The target is an oxidoreductase molybdopterin-binding domain-containing protein from Planctomycetaceae, or possibly one domain of it. Its site spans helices, strands and loops, combining a hydrophobic patch with exposed backbone and charged side chains.

Target sequence: MMTKLEITWKNYDSKILDHNQLTQLPADFHISDISKMISGRQGSGLKFRRLLESLKPDGTAIEKISLQASHDKFEKSIQWQLIPEEAVLVYEINGEEIPVEQGGPCRLYVPGTVVCGLAELDNCVNVKHLDRIDVELATV

The binder is a nanobody, which starts as: QVQLVETGGGLVQPGGSLRLSCTASGFPLYLFHATWYRQAPGKQRELVAVINGFDGSTNYTDSVRGRFTISRDNTKNMVYLQMNSLKPEDTAVYYCNVNFNSSWGQGTQVTVSS

Modelled complex:
Amino acid sequence: MMTKLEITWKNYDSKILDHNQLTQLPADFHISDISKMISGRQGSGLKFRRLLESLKPDGTAIEKISLQASHDKFEKSIQWQLIPEEAVLVYEINGEEIPVEQGGPCRLYVPGTVVCGLAELDNCVNVKHLDRIDVELATV
Amino acid sequence: QVQLVETGGGLVQPGGSLRLSCTASGFPLYLFHATWYRQAPGKQRELVAVINGFDGSTNYTDSVRGRFTISRDNTKNMVYLQMNSLKPEDTAVYYCNVNFNSSWGQGTQVTVSS
Repeated sequence: MMTKLEITWKNYDSKILDHNQLTQLPADFHISDISKMISGRQGSGLKFRRLLESLKPDGTAIEKISLQASHDKFEKSIQWQLIPEEAVLVYEINGEEIPVEQGGPCRLYVPGTVVCGLAELDNCVNVKHLDRIDVELATV
Repeated sequence: QVQLVETGGGLVQPGGSLRLSCTASGFPLYLFHATWYRQAPGKQRELVAVINGFDGSTNYTDSVRGRFTISRDNTKNMVYLQMNSLKPEDTAVYYCNVNFNSSWGQGTQVTVSS
């Protein structure tokens, strides 16, 4: 499956980013060493908060996001303030697009979370097969 | 490395036209909100025109609305500012930038005088 990540913004059109667009983002958006997050693997990720804050509609603020994996019909909603600066959107493993069997098209990694179901910010946010993010914007 | 380079400024008489170009390197410009700003001597930098990376919509400060047009060329990674019916008060150094970048280029000087 070709990498496609859809980001939707309430009351605005969606954006679809493919692998080439993700790789072409500014270098300071990228983390090129994900080996400490996914042991024994080389790959590329994006600073998640920097990505969404830079792509949001002008003059808006993000309040809440819904992380979705269509492959598994999975959804996790979380308040934006709870997503740490260390969150990484992984879009490449071993120099290649992530195949479905390895959790493609994208994976979200948030370090140090507790077991899924035990907290508002927990391991449920470490979504595999991430292909859609719905963004709820605040009115400020 | 993110870089934005402004070109196309010059000396023009009142009522004339100029087209400014902004060339981006190190990132795909069209994904982001691009803005033209200007700064006259002794004044603060002010917003002139924006093209929204989200949907391509445009907006302008009141003093240039109807005279200036912002546009982009995604294949060349460029944003333009077409300036028509130029007035002496449009004299300034013009800068382009994107919403995530805190650094400024050298700008391009526009001078409107007889």

All structures and outcomes here come from computation, not from experiment. Residues are numbered sequentially along each chain, without an antibody numbering scheme.

At the start, the nanobody's CDR1 loop lies across the hydrophobic patch, around target Leu25, Pro26 and Phe29. CDR2 reaches toward target Trp9 and Lys15, while CDR3 meets Pro26, Phe29 and Ser54. Each trial is compared with the working design, the best one up to that point.

## Trial 1: N99R + N101S

What happens when CDR3 takes N99R + N101S? The pair is predicted to weaken binding and is dropped. Binder Asn99 hydrogen-bonds to the backbone of target Ser54, while binder Asn101 has no lasting contact. The variant cannot be placed reliably, so neither substitution can be singled out.

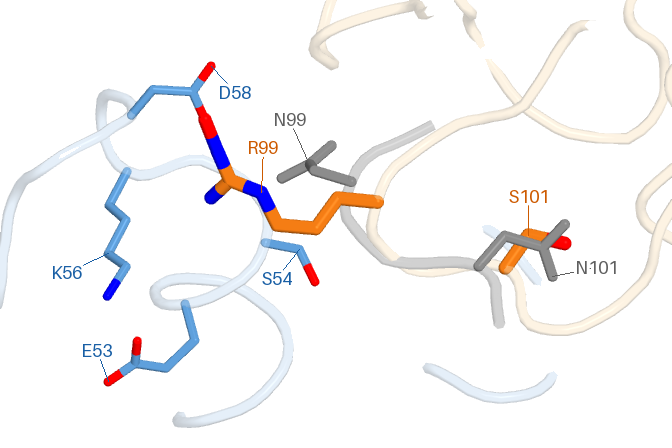
N99R + N101S near target Glu53, Ser54, Lys56 and Asp58, with old side chains in gray, new ones in orange and target residues in blue. Only one of the repeated predictions is pictured each time, with dashes for its possible hydrogen bonds; the text goes by what most predictions agree on, which may be fewer bonds.

## Trial 2: F32I + G53Y

How does F32I + G53Y fare? It underperforms badly in silico, with no dependable pose. In CDR1, Phe32 rests against target Leu25, Phe29, Ser54 and Leu55, and in CDR2 the Gly53 backbone hydrogen-bonds to target Lys15. Isoleucine may fill the patch poorly, tyrosine may crowd the loop, or both.

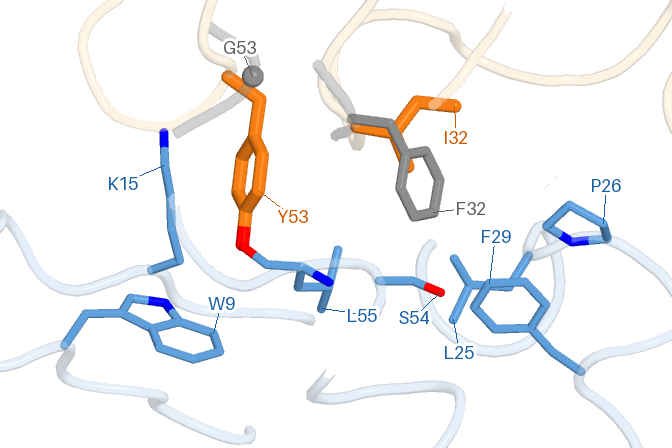
F32I + G53Y with target residues including Lys15, Leu25, Phe29 and Leu55.

## Trial 3: F32V

What does F32V do alone? By the model, the variant is far less likely to bind, so the starting design stays. No clear pose emerges, and this time the loss belongs to binder position 32. Valine is hydrophobic, but probably too short to span target Leu25, Phe29 and Leu55 as the ring does.

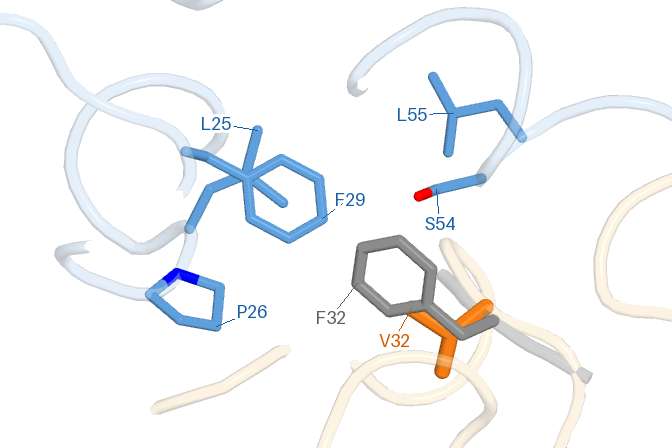
F32V among target Leu25, Pro26, Phe29, Ser54 and Leu55.

## Trial 4: V50K

What comes of putting a charge in CDR2 with V50K? It is predicted to strengthen binding and joins the working design. Binder Val50 only grazes target Asp58, whereas the longer, positive lysine lies against it and forms a salt bridge, the likely source of the gain. Binder Phe32 also picks up contact with target Pro26.

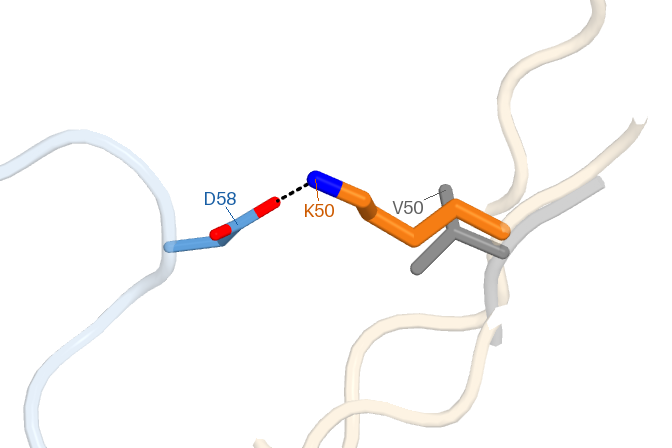
V50K beside target Asp58.

## Trial 5: F54A + F100Y

How does the interface respond to F54A + F100Y? Predicted binding falls sharply, and the nanobody finds no settled position. Phe54 in CDR2 nestles among target Trp9, Tyr12, Lys15 and Pro57. Phe100 in CDR3 covers target Pro26 and Phe29, with a backbone hydrogen bond to target Arg50. Alanine removes one ring and tyrosine adds a polar hydroxyl to the other, and either could be costly.

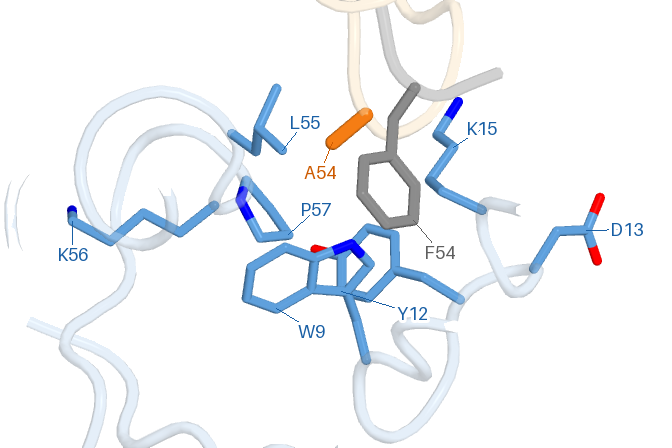
F54A with target residues including Trp9, Tyr12, Lys15 and Pro57.

## Trial 6: N101S

Does N101S matter by itself? Predicted binding is essentially unchanged, and the working design keeps Asn101. Neither asparagine nor serine holds a steady contact from this CDR3 position. That hints that the loss in trial 1 involves binder Arg99, at least in that sequence context.

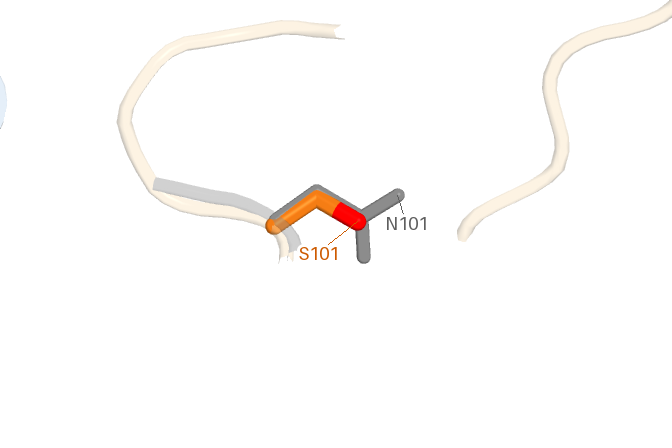
N101S, with no target residue close enough to be drawn.

## Trial 7: L31V + N52L

What about L31V + N52L? The variant is much less likely to bind, by the model, and lacks a reliable pose. Leu31 in CDR1 leans on target Leu17, which a shorter valine may struggle to reach. Asn52 has no stable target contact, though its polar side chain could help shape CDR2. The two effects cannot be separated.

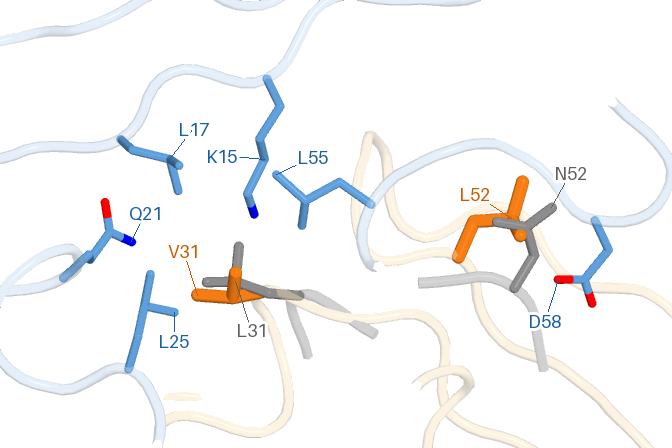
L31V + N52L with target residues including Lys15, Leu17, Leu55 and Asp58.

## Trial 8: F27Y + G53M

Where does F27Y + G53M lead? It strongly underperforms in silico, leaving the complex uncertain. Phe27 in CDR1 sits against target Pro26, a nonpolar contact that a hydroxyl might disturb. Methionine adds bulk where the binder's backbone bonds to target Lys15. As in trial 2, a large residue at binder position 53 accompanies a loss without being tested alone.

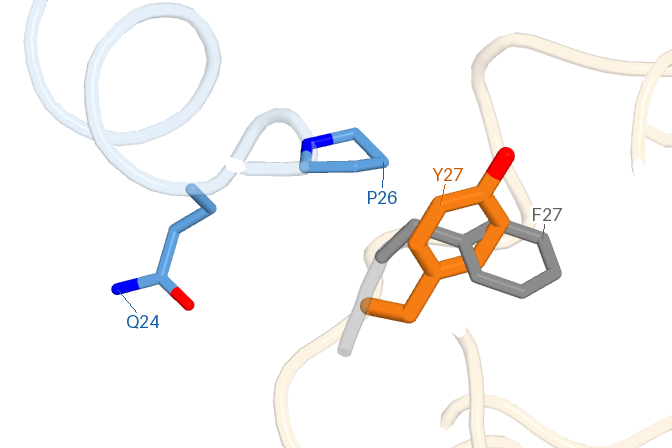
F27Y next to target Gln24 and Pro26.

## Trial 9: G53P + S102E

What is the effect of G53P + S102E? The pair outperforms the working design in silico, and both substitutions are carried forward. Binder Pro53 keeps the backbone hydrogen bond to target Lys15, and position 102 in CDR3 has no steady contact before or after.

Elsewhere, binder Phe32 leaves target Pro26, binder His33 loses its bond to the target's Lys56 backbone, and binder Lys50 keeps only its salt bridge to target Asp58. The contacts therefore do not explain the gain. Proline may stiffen CDR2 in a useful shape, but the glutamate could also contribute.

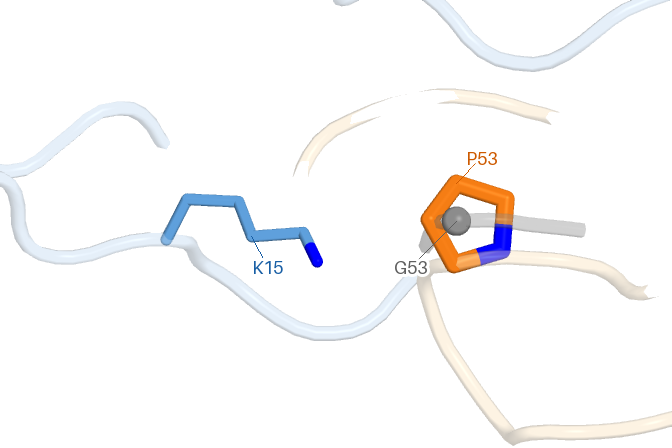
G53P beside target Lys15.

## Trial 10: F54Q + F100V

How does F54Q + F100V compare? It is predicted to weaken binding greatly, and no convincing pose remains. Binder Phe54 contacts target Trp9, Tyr12, Lys15, Lys56 and Pro57, while binder Phe100 meets target Pro26, Phe29 and Ser54. Polar glutamine and small valine both lack the broad, flat face that seems to suit these surfaces.

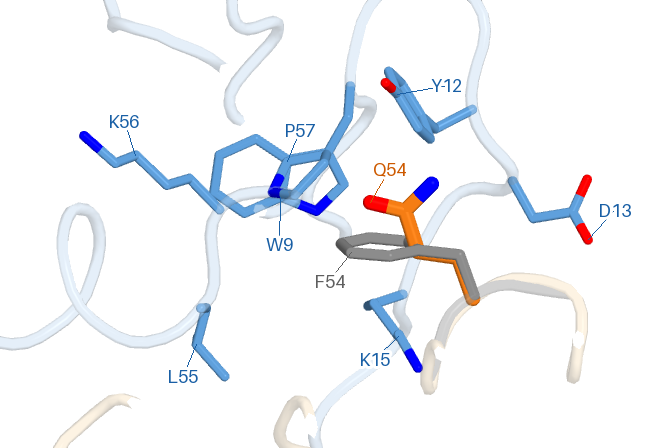
F54Q, laid onto the earlier design's pose, with target residues including Trp9, Tyr12 and Pro57.

## Trial 11: N99Y

What does a ring do in CDR3 when introduced by N99Y? Modelled binding becomes far weaker. Tyrosine lies against target Ser54 but gives up the hydrogen bond that binder Asn99 makes to its backbone. Packing appears to be a poor replacement for that polar contact.

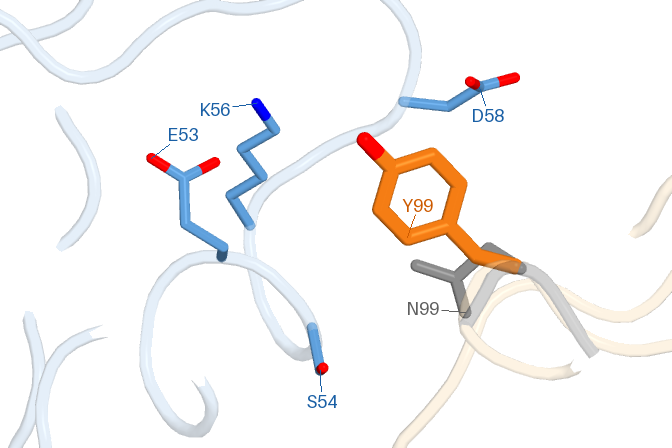
N99Y near target Glu53, Ser54, Lys56 and Asp58.

## Trial 12: D55N + N99R

What follows from D55N + N99R? The variant is more likely to bind, by the model, and becomes the working design. Where binder Asn99 bonds only to the backbone of target Ser54, arginine reaches the backbones of Glu53, Ser54 and Lys56 and forms a salt bridge with Asp58. Position 55 in CDR2 just brushes target Asp13 either way.

Arginine's long reach and multiple hydrogen-bond donors offer a plausible explanation, although removing a negative charge near target Asp13 may help too. N99R is also part of the losing pair in trial 1, so its value seems to depend on the surrounding sequence.

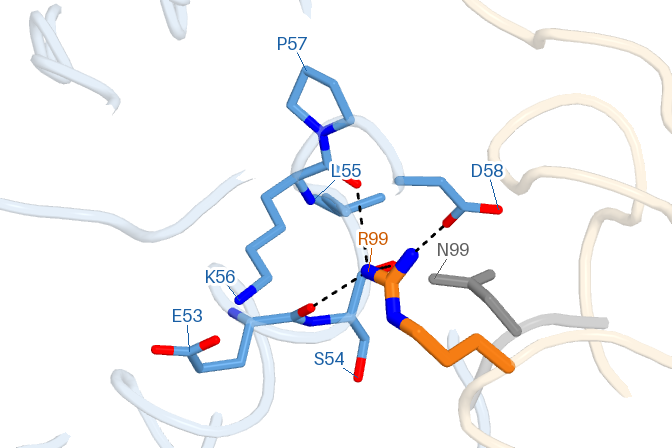
N99R alongside the target stretch from Glu53 to Asp58.

## Trial 13: G26K + F100L

How does the design take G26K + F100L? It underperforms by a wide margin in silico and cannot be positioned with confidence. Gly26 in CDR1 skims target Gln24, Leu25 and Pro26, where lysine may be hard to accommodate. Leucine keeps binder position 100 hydrophobic but may cover target Pro26 and Phe29 less well than a ring.

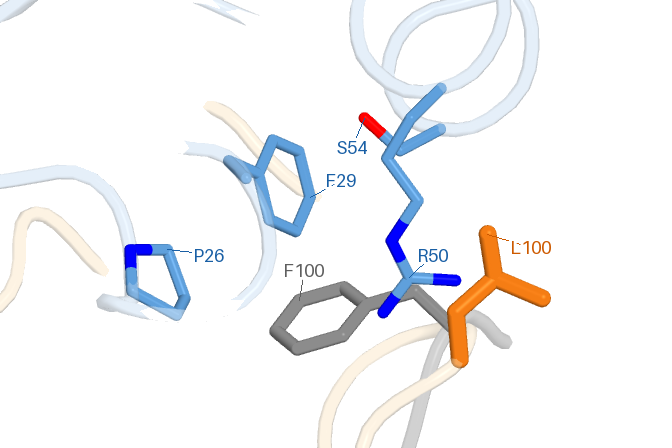
F100L with target Pro26, Phe29, Arg50 and Ser54.

## Trial 14: G26S + R99T

What changes with G26S + R99T? Predicted binding drops steeply. Binder Thr99 hydrogen-bonds to target Asp58, but arginine's salt bridge and backbone bonds are gone. Binder Ser26 retains only a glancing touch on target Gln24. The lost polar network is the likelier cause, though replacing glycine could also strain CDR1.

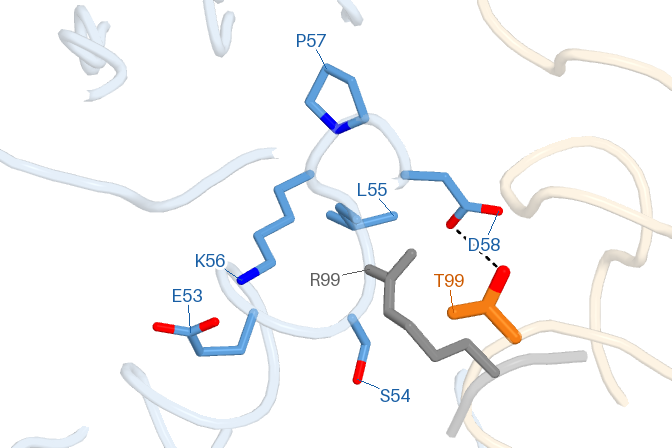
R99T alongside target residues Glu53 through Asp58.

## Trial 15: P53A + N55Y

How does CDR2 respond to P53A + N55Y? By the model, binding becomes much less likely. Binder Ala53 keeps the backbone bond to target Lys15, and binder Tyr55 turns a faint touch on target Asp13 into packing and a hydrogen bond. Binder His33 even regains its bond to the target's Lys56 backbone. These added contacts leave the loss unexplained, though giving up proline's rigidity is one possibility.

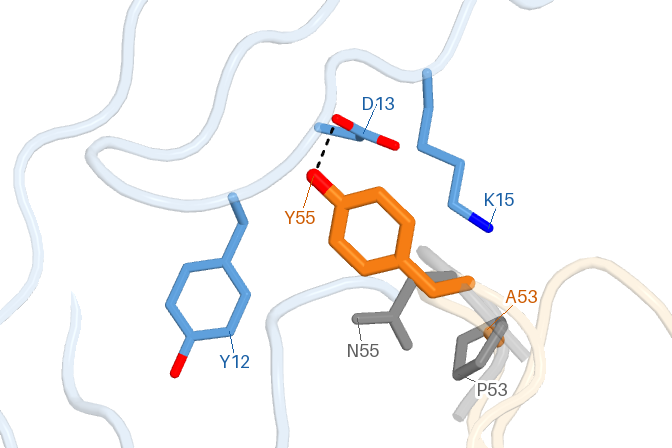
P53A + N55Y near target Tyr12, Asp13 and Lys15.

## Trial 16: F100V

What does F100V do on its own? It is predicted to weaken binding severely, with no trustworthy pose. Valine presumably cannot replace the ring's contact with target Pro26 and Phe29. This isolates the importance of binder Phe100 and suggests that F100V could have been enough to cause the loss in trial 10.

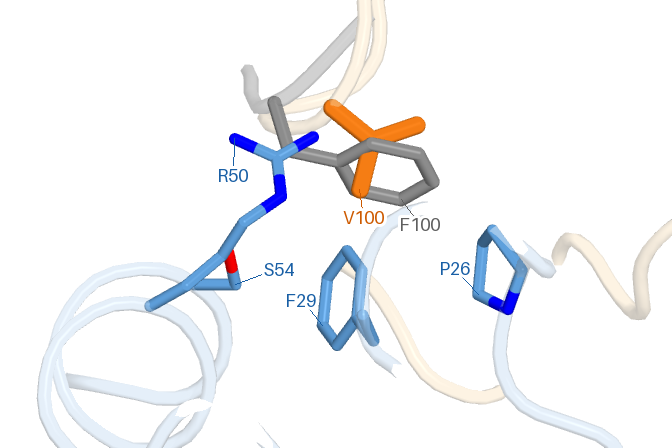
F100V with target Pro26, Phe29, Arg50 and Ser54.

## Trial 17: F32Y + H33Y

What happens to CDR1 with F32Y + H33Y? Together they are predicted to strengthen binding, and both enter the working design. Binder Tyr32 stays against target Leu25, Ser54 and Leu55, losing Phe29 but adding a hydrogen bond to Ser54. Binder Tyr33 rests on target Pro57 and Asp58 as histidine does, with its hydrogen bond now going to the Asp58 backbone.

Binder Pro28 also gains contact with target Leu25. Rings with polar tips seem to suit this mixed surface, though neither substitution can take the credit alone.

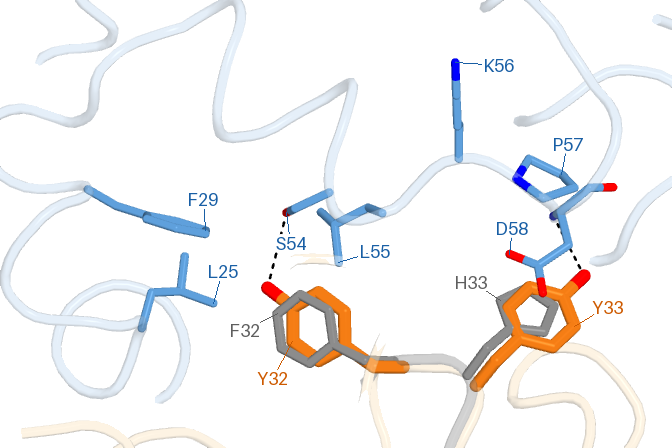
F32Y + H33Y with target residues including Leu25, Ser54, Leu55, Pro57 and Asp58.

## Trial 18: Y32E + K50R

How does Y32E + K50R turn out? It underperforms heavily in silico, has no well-defined pose and is set aside. Glutamate replaces the binder's Tyr32 ring with a charge beside target Leu25 and Leu55, probably a poor match. Arginine preserves the positive charge that binder Lys50 offers target Asp58, so it looks milder, but it is not tested separately.

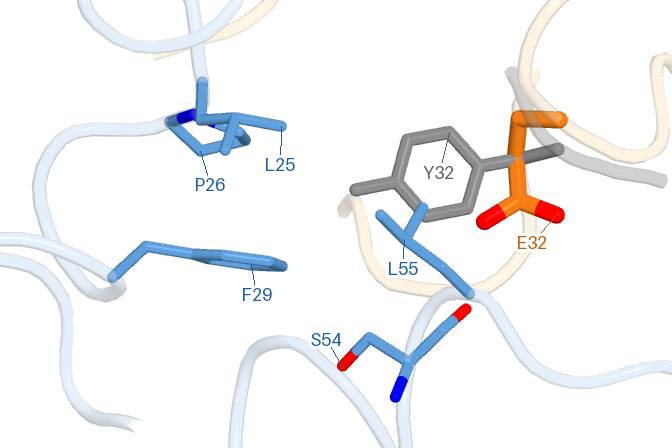
Y32E among target Leu25, Pro26, Phe29, Ser54 and Leu55.

## The resulting design

The best design overall comes from trial 17 and far outperforms the start in silico, with a confidently predicted interface. It carries F32Y + H33Y + V50K + G53P + D55N + N99R + S102E.

Final sequence: QVQLVETGGGLVQPGGSLRLSCTASGFPLYLYYATWYRQAPGKQRELVAKINPFNGSTNYTDSVRGRFTISRDNTKNMVYLQMNSLKPEDTAVYYCNVRFNESWGQGTQVTVSS

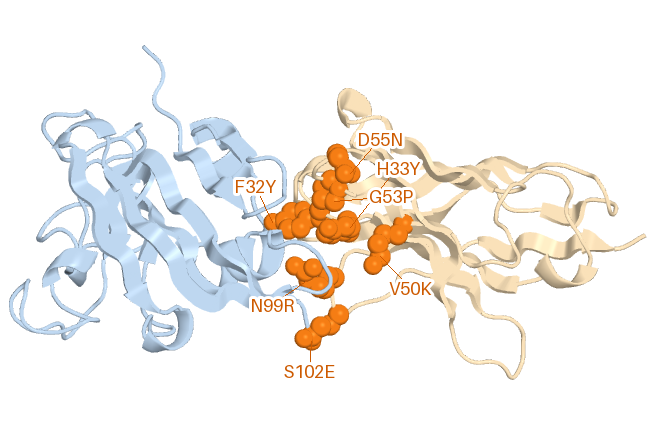
The whole final complex, with the target in pale blue, the binder in pale orange and side chains that differ from the start as orange spheres.

## What this target wants

The predictions favor aromatic rings over the hydrophobic patch: tyrosine or phenylalanine at binder position 32 against target Leu25 and Leu55, and phenylalanine at 100 against target Pro26 and Phe29. Binder Phe27, Leu31 and Tyr33 extend the packing. Binder Phe54 covers target Trp9, Tyr12 and Pro57 and looks worth keeping, although it is only changed in pairs.

Around target Asp58, the model prefers long, positive side chains. Lysine at binder position 50 supplies a salt bridge, and in the later designs arginine at 99 adds another while bonding to exposed target backbone. Proline at binder position 53 is compatible with the backbone bond to target Lys15.

The predictions argue against valine at binder positions 32 and 100, and against tyrosine at 99. With less certainty, since the evidence comes from pairs, they also disfavor a negative charge at 32, bulky residues at 53, loss of the ring at 54 and threonine at 99.